Designing a minibinder for a bacterial hemerythrin-like domain-containing protein

Target sequence: MLIQQQDVQQVANAMMNMLHEDEMEVINNFYDAVKAKDVDKVDELFPEFLAEIETHFKTEEDMMEQSAYSDMQMHKSDHDLIRKKLEKFHKRWEVLKGPKELQGFLEKDFKKWYTQHITKWDAQTAPNIG

Starting binder: NEEKKRLLRKIKRVRRAFAAQLMKALRRFIRQVRRRHRHHPHLSRKEKSKSRKQLKSAKKSFRSMIKFFMRMAADRVKRYQRRLKKLQ

Computed backbone of the complex, before any changes:
Amino acid sequence: MLIQQQDVQQVANAMMNMLHEDEMEVINNFYDAVKAKDVDKVDELFPEFLAEIETHFKTEEDMMEQSAYSDMQMHKSDHDLIRKKLEKFHKRWEVLKGPKELQGFLEKDFKKWYTQHITKWDAQTAPNIG
Amino acid sequence: NEEKKRLLRKIKRVRRAFAAQLMKALRRFIRQVRRRHRHHPHLSRKEKSKSRKQLKSAKKSFRSMIKFFMRMAADRVKRYQRRLKKLQ
Repeated sequence: MLIQQQDVQQVANAMMNMLHEDEMEVINNFYDAVKAKDVDKVDELFPEFLAEIETHFKTEEDMMEQSAYSDMQMHKSDHDLIRKKLEKFHKRWEVLKGPKELQGFLEKDFKKWYTQHITKWDAQTAPNIG
Repeated sequence: NEEKKRLLRKIKRVRRAFAAQLMKALRRFIRQVRRRHRHHPHLSRKEKSKSRKQLKSAKKSFRSMIKFFMRMAADRVKRYQRRLKKLQ
């Protein structure tokens, strides 16, 4: 399991917390396939993993826009940072099918980014949207 | 089965989360209305016009937020309902 419940701060927006919980399930299932080096399963789950993260980002960006949230651009900038990294590793996976580098990215970069993003950006944003 | 029960609990949770966010948006809107009424007798003609514009904007924002959360909740319920169908 890449991300545990205690790794993720609950925020002051019930809809965001619901999205984070569903997203963690998808992330952990994808990670388990990568760790097992199950190439066919990773191929199956990669689109779901990317779609769930994009749903999370788009939903929050729409909420910030609806609320005219003052720090929306900085919050979105953090989304865009990981969007670029996800695109890079997805393209590399399609060419190389290399579970080890993908596992390294998830364990060393993505987990850290995810937990810090929620703690810093989502927690700050949650009381000001909706 | 246990997965079916889990999905039904998720649907219930979505509805509760929507209700919580609806009540939060409503309380914020009511506070804005009450604050406007508290200050209204002391405003100039120009300030009263600005206050009316702010109220109209607040009503629009409130309606937009409710529509957004309603769509979000409906999409999530549909997602869980599709998963329930696959278990049949």

None of these binders has been made or tested, so every structure and binding effect here is a prediction.

1. What does R13S/K24L/F68V/M72S do to the starting binder? In its helix 1, R13 pairs with target E21 and K24 hydrogen-bonds to the backbone of target A12; in helix 2, F68 covers target T59, D62 and M63, and M72 meets target M15, L19 and T59. Predicted binding is about the same, so the start remains the incumbent. S13 rests against target M18, V68 keeps target D62 and M63, and L24 and S72 only graze the surface. Binder M65 gains target M63, perhaps offsetting some losses.

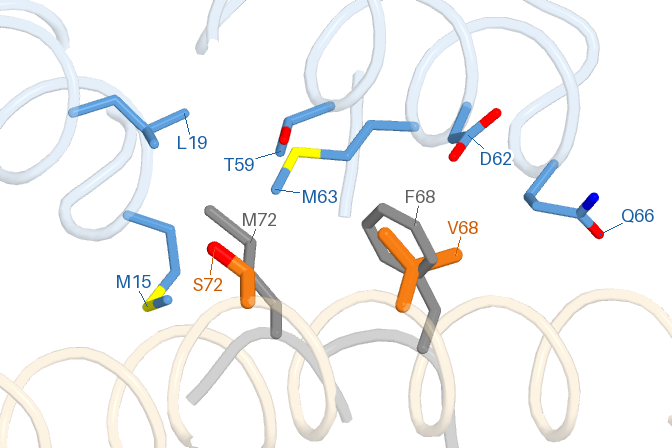
F68V and M72S near target M15, T59 and M63, with old side chains gray, new ones orange and target residues blue. Here and below, any dashes link polar atoms that lie close in one sampled model; the text follows the consensus of the predictions, so the two can differ.

2. How does R76E fare, given that R76 in helix 2 forms salt bridges with target D22 and E52? The modelled interaction gets much weaker, and the change is dropped. The binder has no reliable placement, plausibly because glutamate puts a negative charge between acidic side chains.

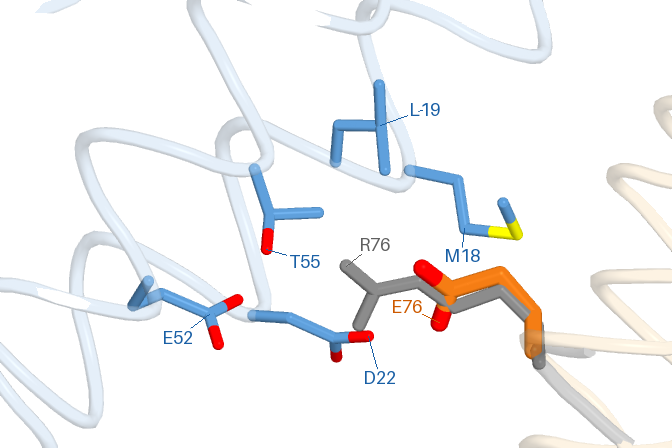
R76E, overlaid on the earlier pose, near target D22 and E52.

3. What about S64N, where the helix 2 serine just brushes target Q66? Predicted binding hardly moves, and the incumbent stays. Asparagine makes similarly light contact, while binder M65 picks up target I129.

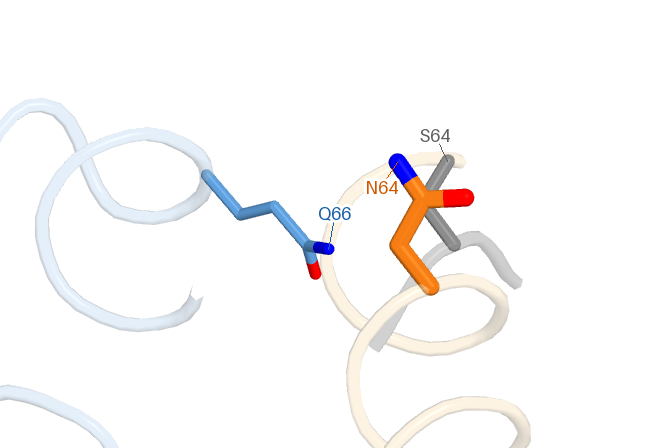
S64N beside target Q66.

4. What follows from R13T/A25P/R76P/R79V? In helix 1, R13 pairs with target E21 and A25 grazes target G130; in helix 2, R76 bridges target D22 and E52, and R79 also pairs with E52. This is a far poorer predicted binder, with no dependable docking, and is discarded. Lost positive charges and helix-disrupting prolines could both be responsible.

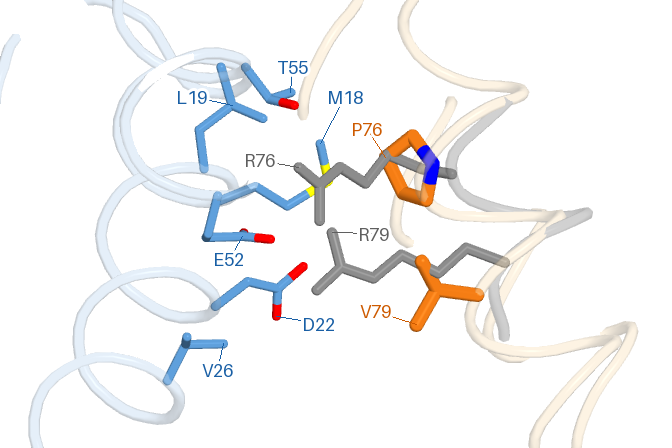
R76P and R79V, overlaid on the earlier pose, near target D22 and E52.

5. And R28M/S64T/R76Y/R79Q? R28 in helix 1 hydrogen-bonds to the backbone of target G130, S64 skims target Q66, and R76 and R79 engage the target's D22/E52 acidic patch. The set is predicted to impair binding severely and is rejected. No trustworthy complex emerges; neutral replacements cannot form salt bridges, though no single change can be blamed.

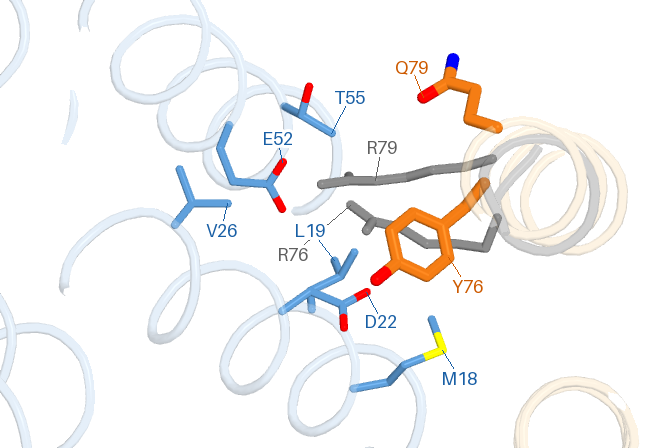
R76Y and R79Q, overlaid on the earlier pose, near target D22 and E52.

6. What happens with Q21M? This helix 1 glutamine lies against target N13 and M15 and hydrogen-bonds to the backbone of target A14. The modelled interaction gets stronger, making this variant the incumbent. M21 gives up the hydrogen bond but keeps target M15, probably a better partner for a nonpolar side chain. Nearby contacts shift: binder V14 gains target M15, while binder F69 loses it and K24 loses its bond to target A12.

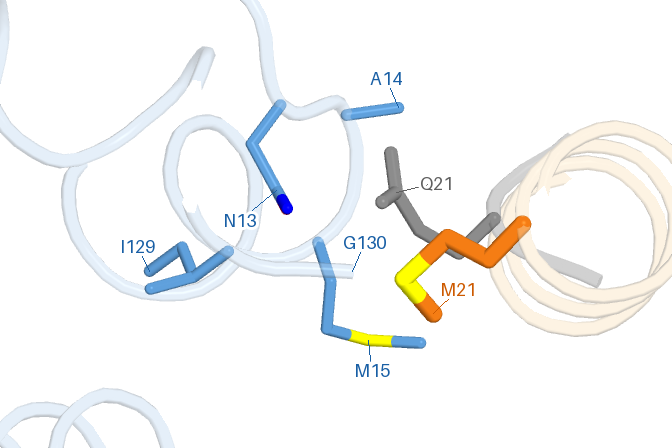
Q21M near target N13, A14 and M15.

7. How does F68L/R76M/R83D compare? Along helix 2, F68 covers target D62, M63 and Q66, R76 pairs with target D22, and R83 with target E25. Predicted binding falls sharply, so the incumbent stands. The binder finds no convincing position, likely because removing one positive charge and reversing another suits this acidic surface badly.

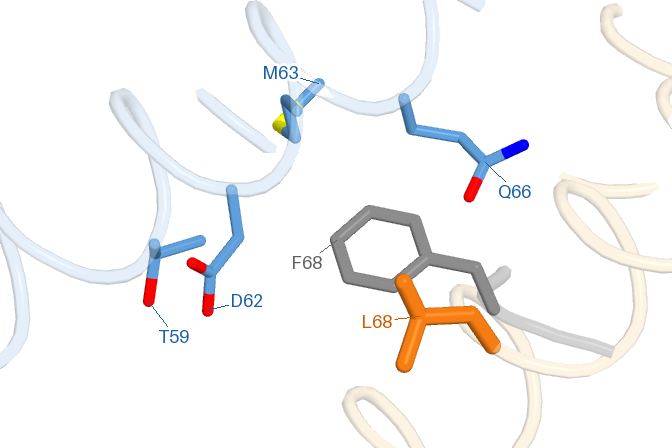
F68L, overlaid on the earlier pose, near target D62, M63 and Q66.

8. Does R45K matter, at a helix 2 position without lasting target contact? The modelled interaction is essentially unchanged, and the change is not kept. Lysine preserves the charge and likewise stays clear of the target.

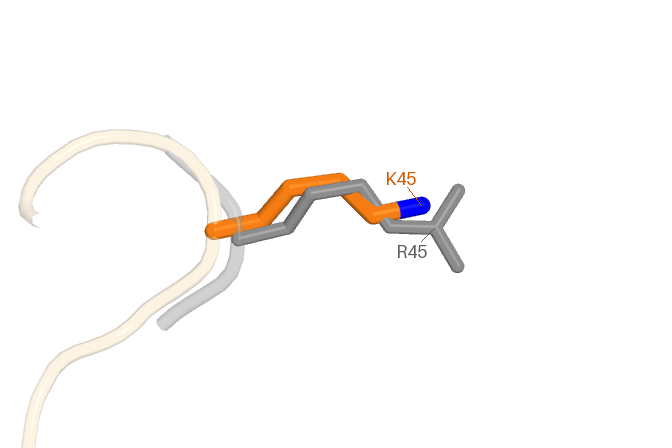
R45K, with no target residue near enough to draw.

9. What is the effect of K24R, where the helix 1 lysine now only skirts target P127 and G130? The variant is about as good a predicted binder as the incumbent, which remains. R24 rests against target G130 and hydrogen-bonds to its backbone, but binder V14 loses target M15, so the effects may cancel.

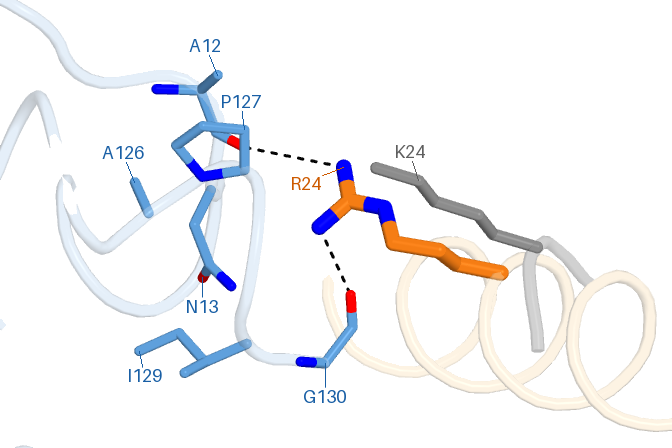
K24R near target P127 and G130.

10. What does R76K do, replacing the arginine that pairs with target D22? It is predicted to impair binding greatly and is set aside. Lysine still bridges target D22 and reaches E52 too, while binder V14 loses target M15. These contacts do not explain so large a drop; arginine's reach and broad guanidinium group may matter beyond its charge.

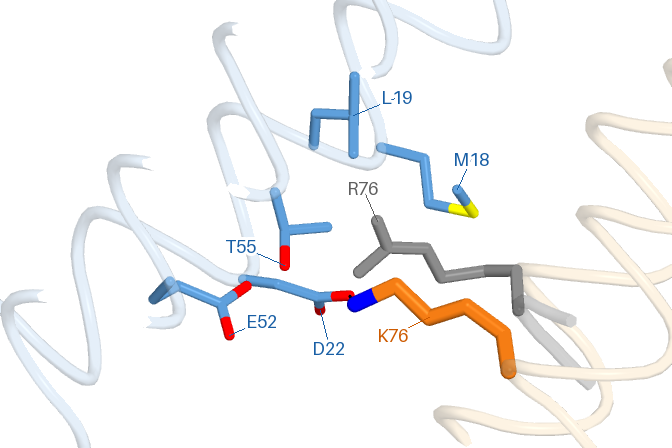
R76K near target D22 and E52.

11. How does K10L/V14A/M65L/Y80F perform? In helix 1, K10 pairs with target D22 and E25, and V14 touches target M15 and M18; in helix 2, M65 grazes target Q66, while Y80 meets target M18 and hydrogen-bonds to target D22. The modelled interaction becomes far weaker, and nothing is kept. Placement is uncertain, perhaps because target D22 loses both the lysine charge and the tyrosine hydroxyl.

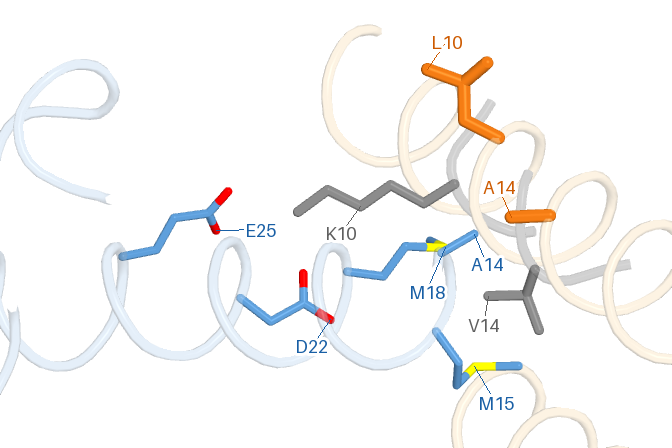
K10L and V14A, overlaid on the earlier pose, near target M15, M18, D22 and E25.

12. What comes of S61Y/M65T/F68R/Y80N, all in helix 2? S61 and M65 brush target Q66, F68 covers target D62, M63 and Q66, and Y80 contacts target M18 and D22. The result is a much poorer predicted binder and is dropped. It has no reliable pose; polar groups may be ill suited beside the target's methionines.

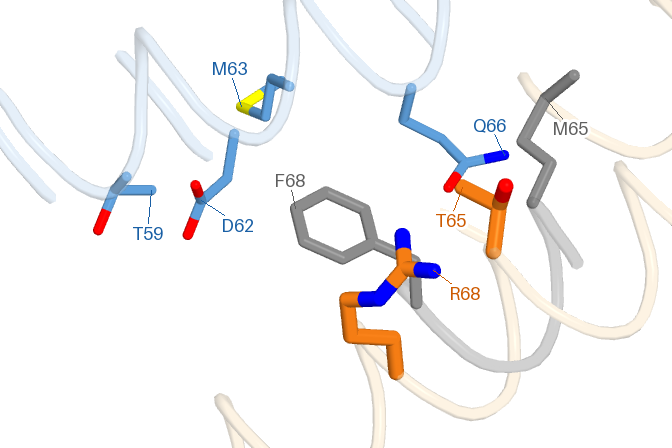
F68R and M65T, overlaid on the earlier pose, near target D62, M63 and Q66.

13. And A17V/K24R/M65L/F68L? In helix 1, A17 touches target A14 and K24 skims target P127 and G130; in helix 2, M65 grazes target Q66 and F68 covers target D62, M63 and Q66. Together they are predicted to improve binding greatly, giving a new incumbent. V17 spans target A14, M15 and M18, and R24 hydrogen-bonds to the backbones of target A12, A126, P127 and I129. L65 meets target Q66 and G130, and L68 keeps target D62 and M63. K24R alone made little difference, so the gain may come from the new nonpolar packing or from the combination.

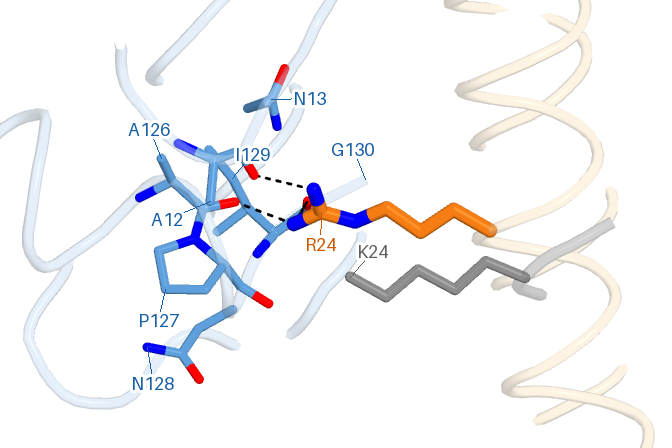
K24R near target A12, A126, P127 and I129.

14. What does M21I/R28L/S64Y/R76K do? M21 touches target N13, A14, M15 and G130, R28 hydrogen-bonds to the backbones of target P127 and G130, S64 bonds to target Q66, and R76 bridges target D22 and E52 beside M18 and L19. Predicted binding is far weaker, and the incumbent holds. I21 keeps only target M15, L28 loses contact, and Y64 touches target Q66 without a hydrogen bond. K76 retains the salt bridges, but this change was costly alone and probably contributes.

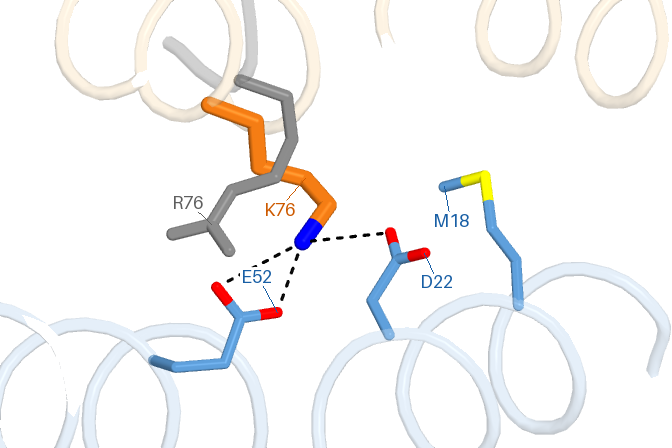
R76K near target M18, D22 and E52, with the old binder overlaid on the new pose.

15. How about M21Y/R24D/R71K/R83K? M21 sits among target N13, A14, M15 and G130, and R24 bonds to target backbone at A12, A126, P127 and I129; in helix 2, R71 pairs with target D62 and R83 with target E48. The modelled interaction weakens greatly, so the variant is rejected. Y21 keeps only target M15, D24 and K71 disengage, and K83 retains its salt bridge. Aspartate is short and cannot donate hydrogen bonds to backbone carbonyls, a likely part of the loss.

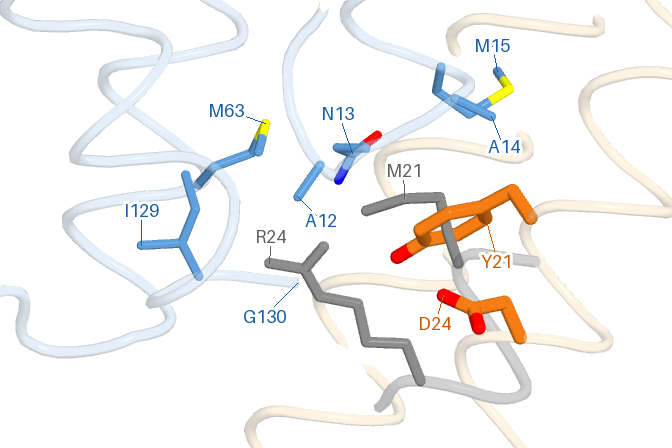
M21Y and R24D near target A12, M15 and G130.

16. What results from A25S/R28M/F69Y? A25 grazes target G130, R28 bonds to the backbones of target P127 and G130, and F69 in helix 2 touches target M15 and G130. This is a far poorer predicted binder and is not kept. S25 still only grazes, M28 disengages, and both Y69 and binder M21 lose target M15. The missing arginine bonds and a hydroxyl in a nonpolar spot may each hurt.

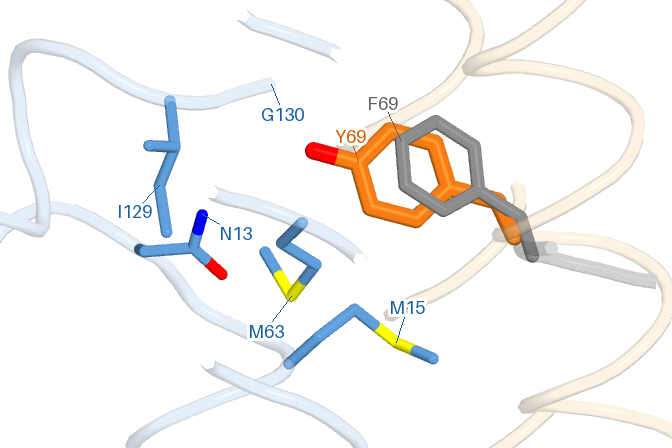
F69Y near target M15, M63 and G130.

17. What about R13A/L65F/F69M/M72I? R13 pairs with target E21 and D22 beside M18, L65 meets target Q66 and G130, F69 touches target M15 and G130, and M72 touches target M15, T55 and T59. The set is predicted to impair binding, leaving the incumbent in place. A13 loses contact, F65 keeps the same neighbors, M69 shifts to target M63, and I72 meets target M15, T59 and M63. The lost salt bridges and rearranged packing are plausible causes.

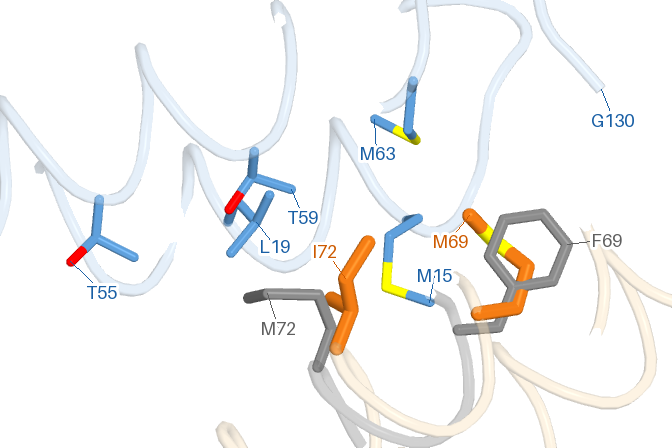
M72I and F69M near target M15, T59 and M63.

18. How does A20E/S64N/M72V fare? A20 in helix 1 brushes target A14, S64 hydrogen-bonds to target Q66, and M72 touches target M15, T55 and T59. It is a better predicted binder and becomes the incumbent. E20 lies against target A14, N64 preserves the bond to target Q66, and V72 keeps only target M15. The contacts offer no clear explanation, and S64N alone was neutral in the starting binder.

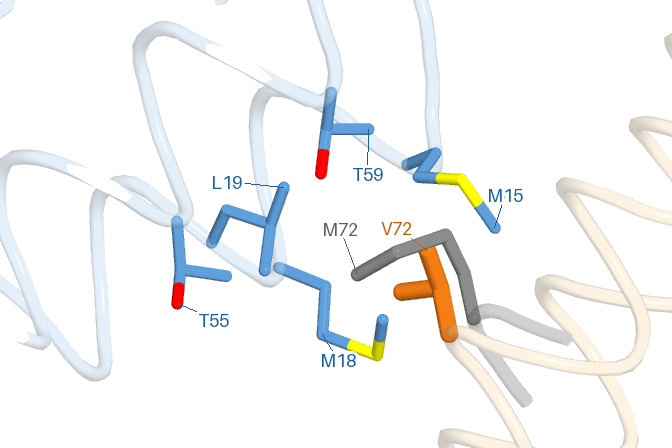
M72V near target M15, T55 and T59.

19. What does R24V/K60Q/V72L/R76F do? R24 bonds to target backbone at A12, A126, P127 and I129; in helix 2, K60 skims target Q66, V72 touches target M15, and R76 bridges target D22 and E52 beside M18 and L19. The modelled interaction gets much weaker, and the incumbent stays. V24 and Q60 make no lasting contact, L72 moves to target T59, and F76 keeps only target M18 and L19. Nonpolar side chains apparently cannot replace the arginines' polar bonds.

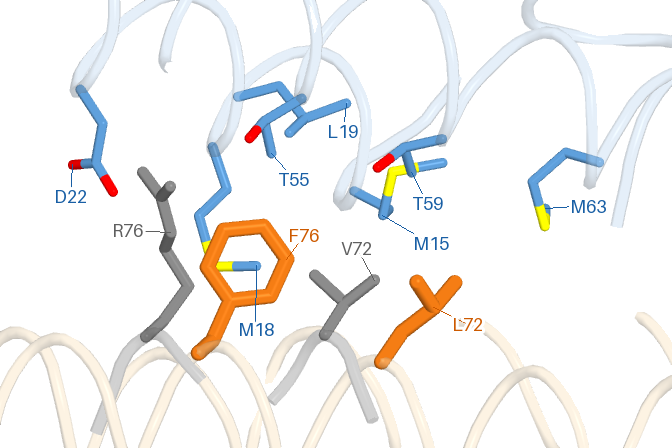
R76F and V72L near target M15, M18, L19, D22 and T59.

The best design is variant 18, which carries A17V/A20E/Q21M/K24R/S64N/M65L/F68L/M72V and is a far better predicted binder than the start, with a confidently modelled interface.

Final binder: NEEKKRLLRKIKRVRRVFAEMLMRALRRFIRQVRRRHRHHPHLSRKEKSKSRKQLKSAKKSFRNLIKLFMRVAADRVKRYQRRLKKLQ

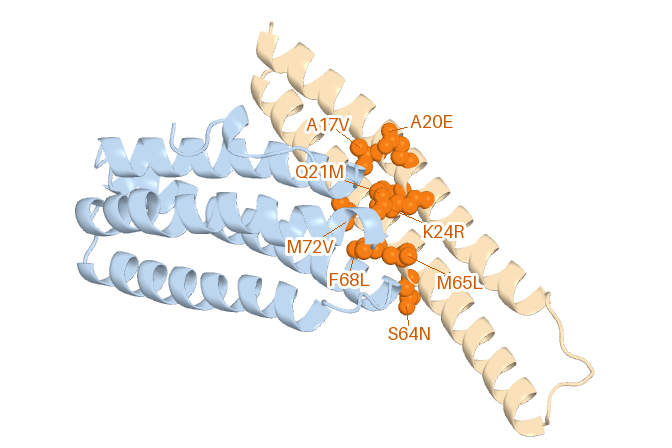
The final complex, with the target pale blue, the binder pale orange and changed side chains as orange spheres.

The predictions favor positive charge facing the target's acidic residues. Binder R76, between target D22 and E52, is the clearest case: every variant replacing it is a far poorer predicted binder, even with lysine. Binder R6, K10 and R13 pair with the target's E21/D22/E25 patch, Y80 bonds to target D22, and R71, R79 and R83 meet target D62, E52 and E48, respectively, though none of these was changed alone.

Around target M15, M18 and M63, the predictions favor nonpolar side chains: binder V14, V17, M21, L65, L68, F69 and V72. Only methionine at 21 shows its benefit in isolation, and positions 68 and 72 can accept smaller residues. The target's loop backbone at A12 and from A126 onward appears to suit long hydrogen-bond donors, binder R24 and R28, while target Q66 pairs with the small polar S61 and N64. The predictions argue against replacing R76, putting acids opposite the acidic patch, stripping the loop-binding arginines and, less certainly, placing prolines in the helices.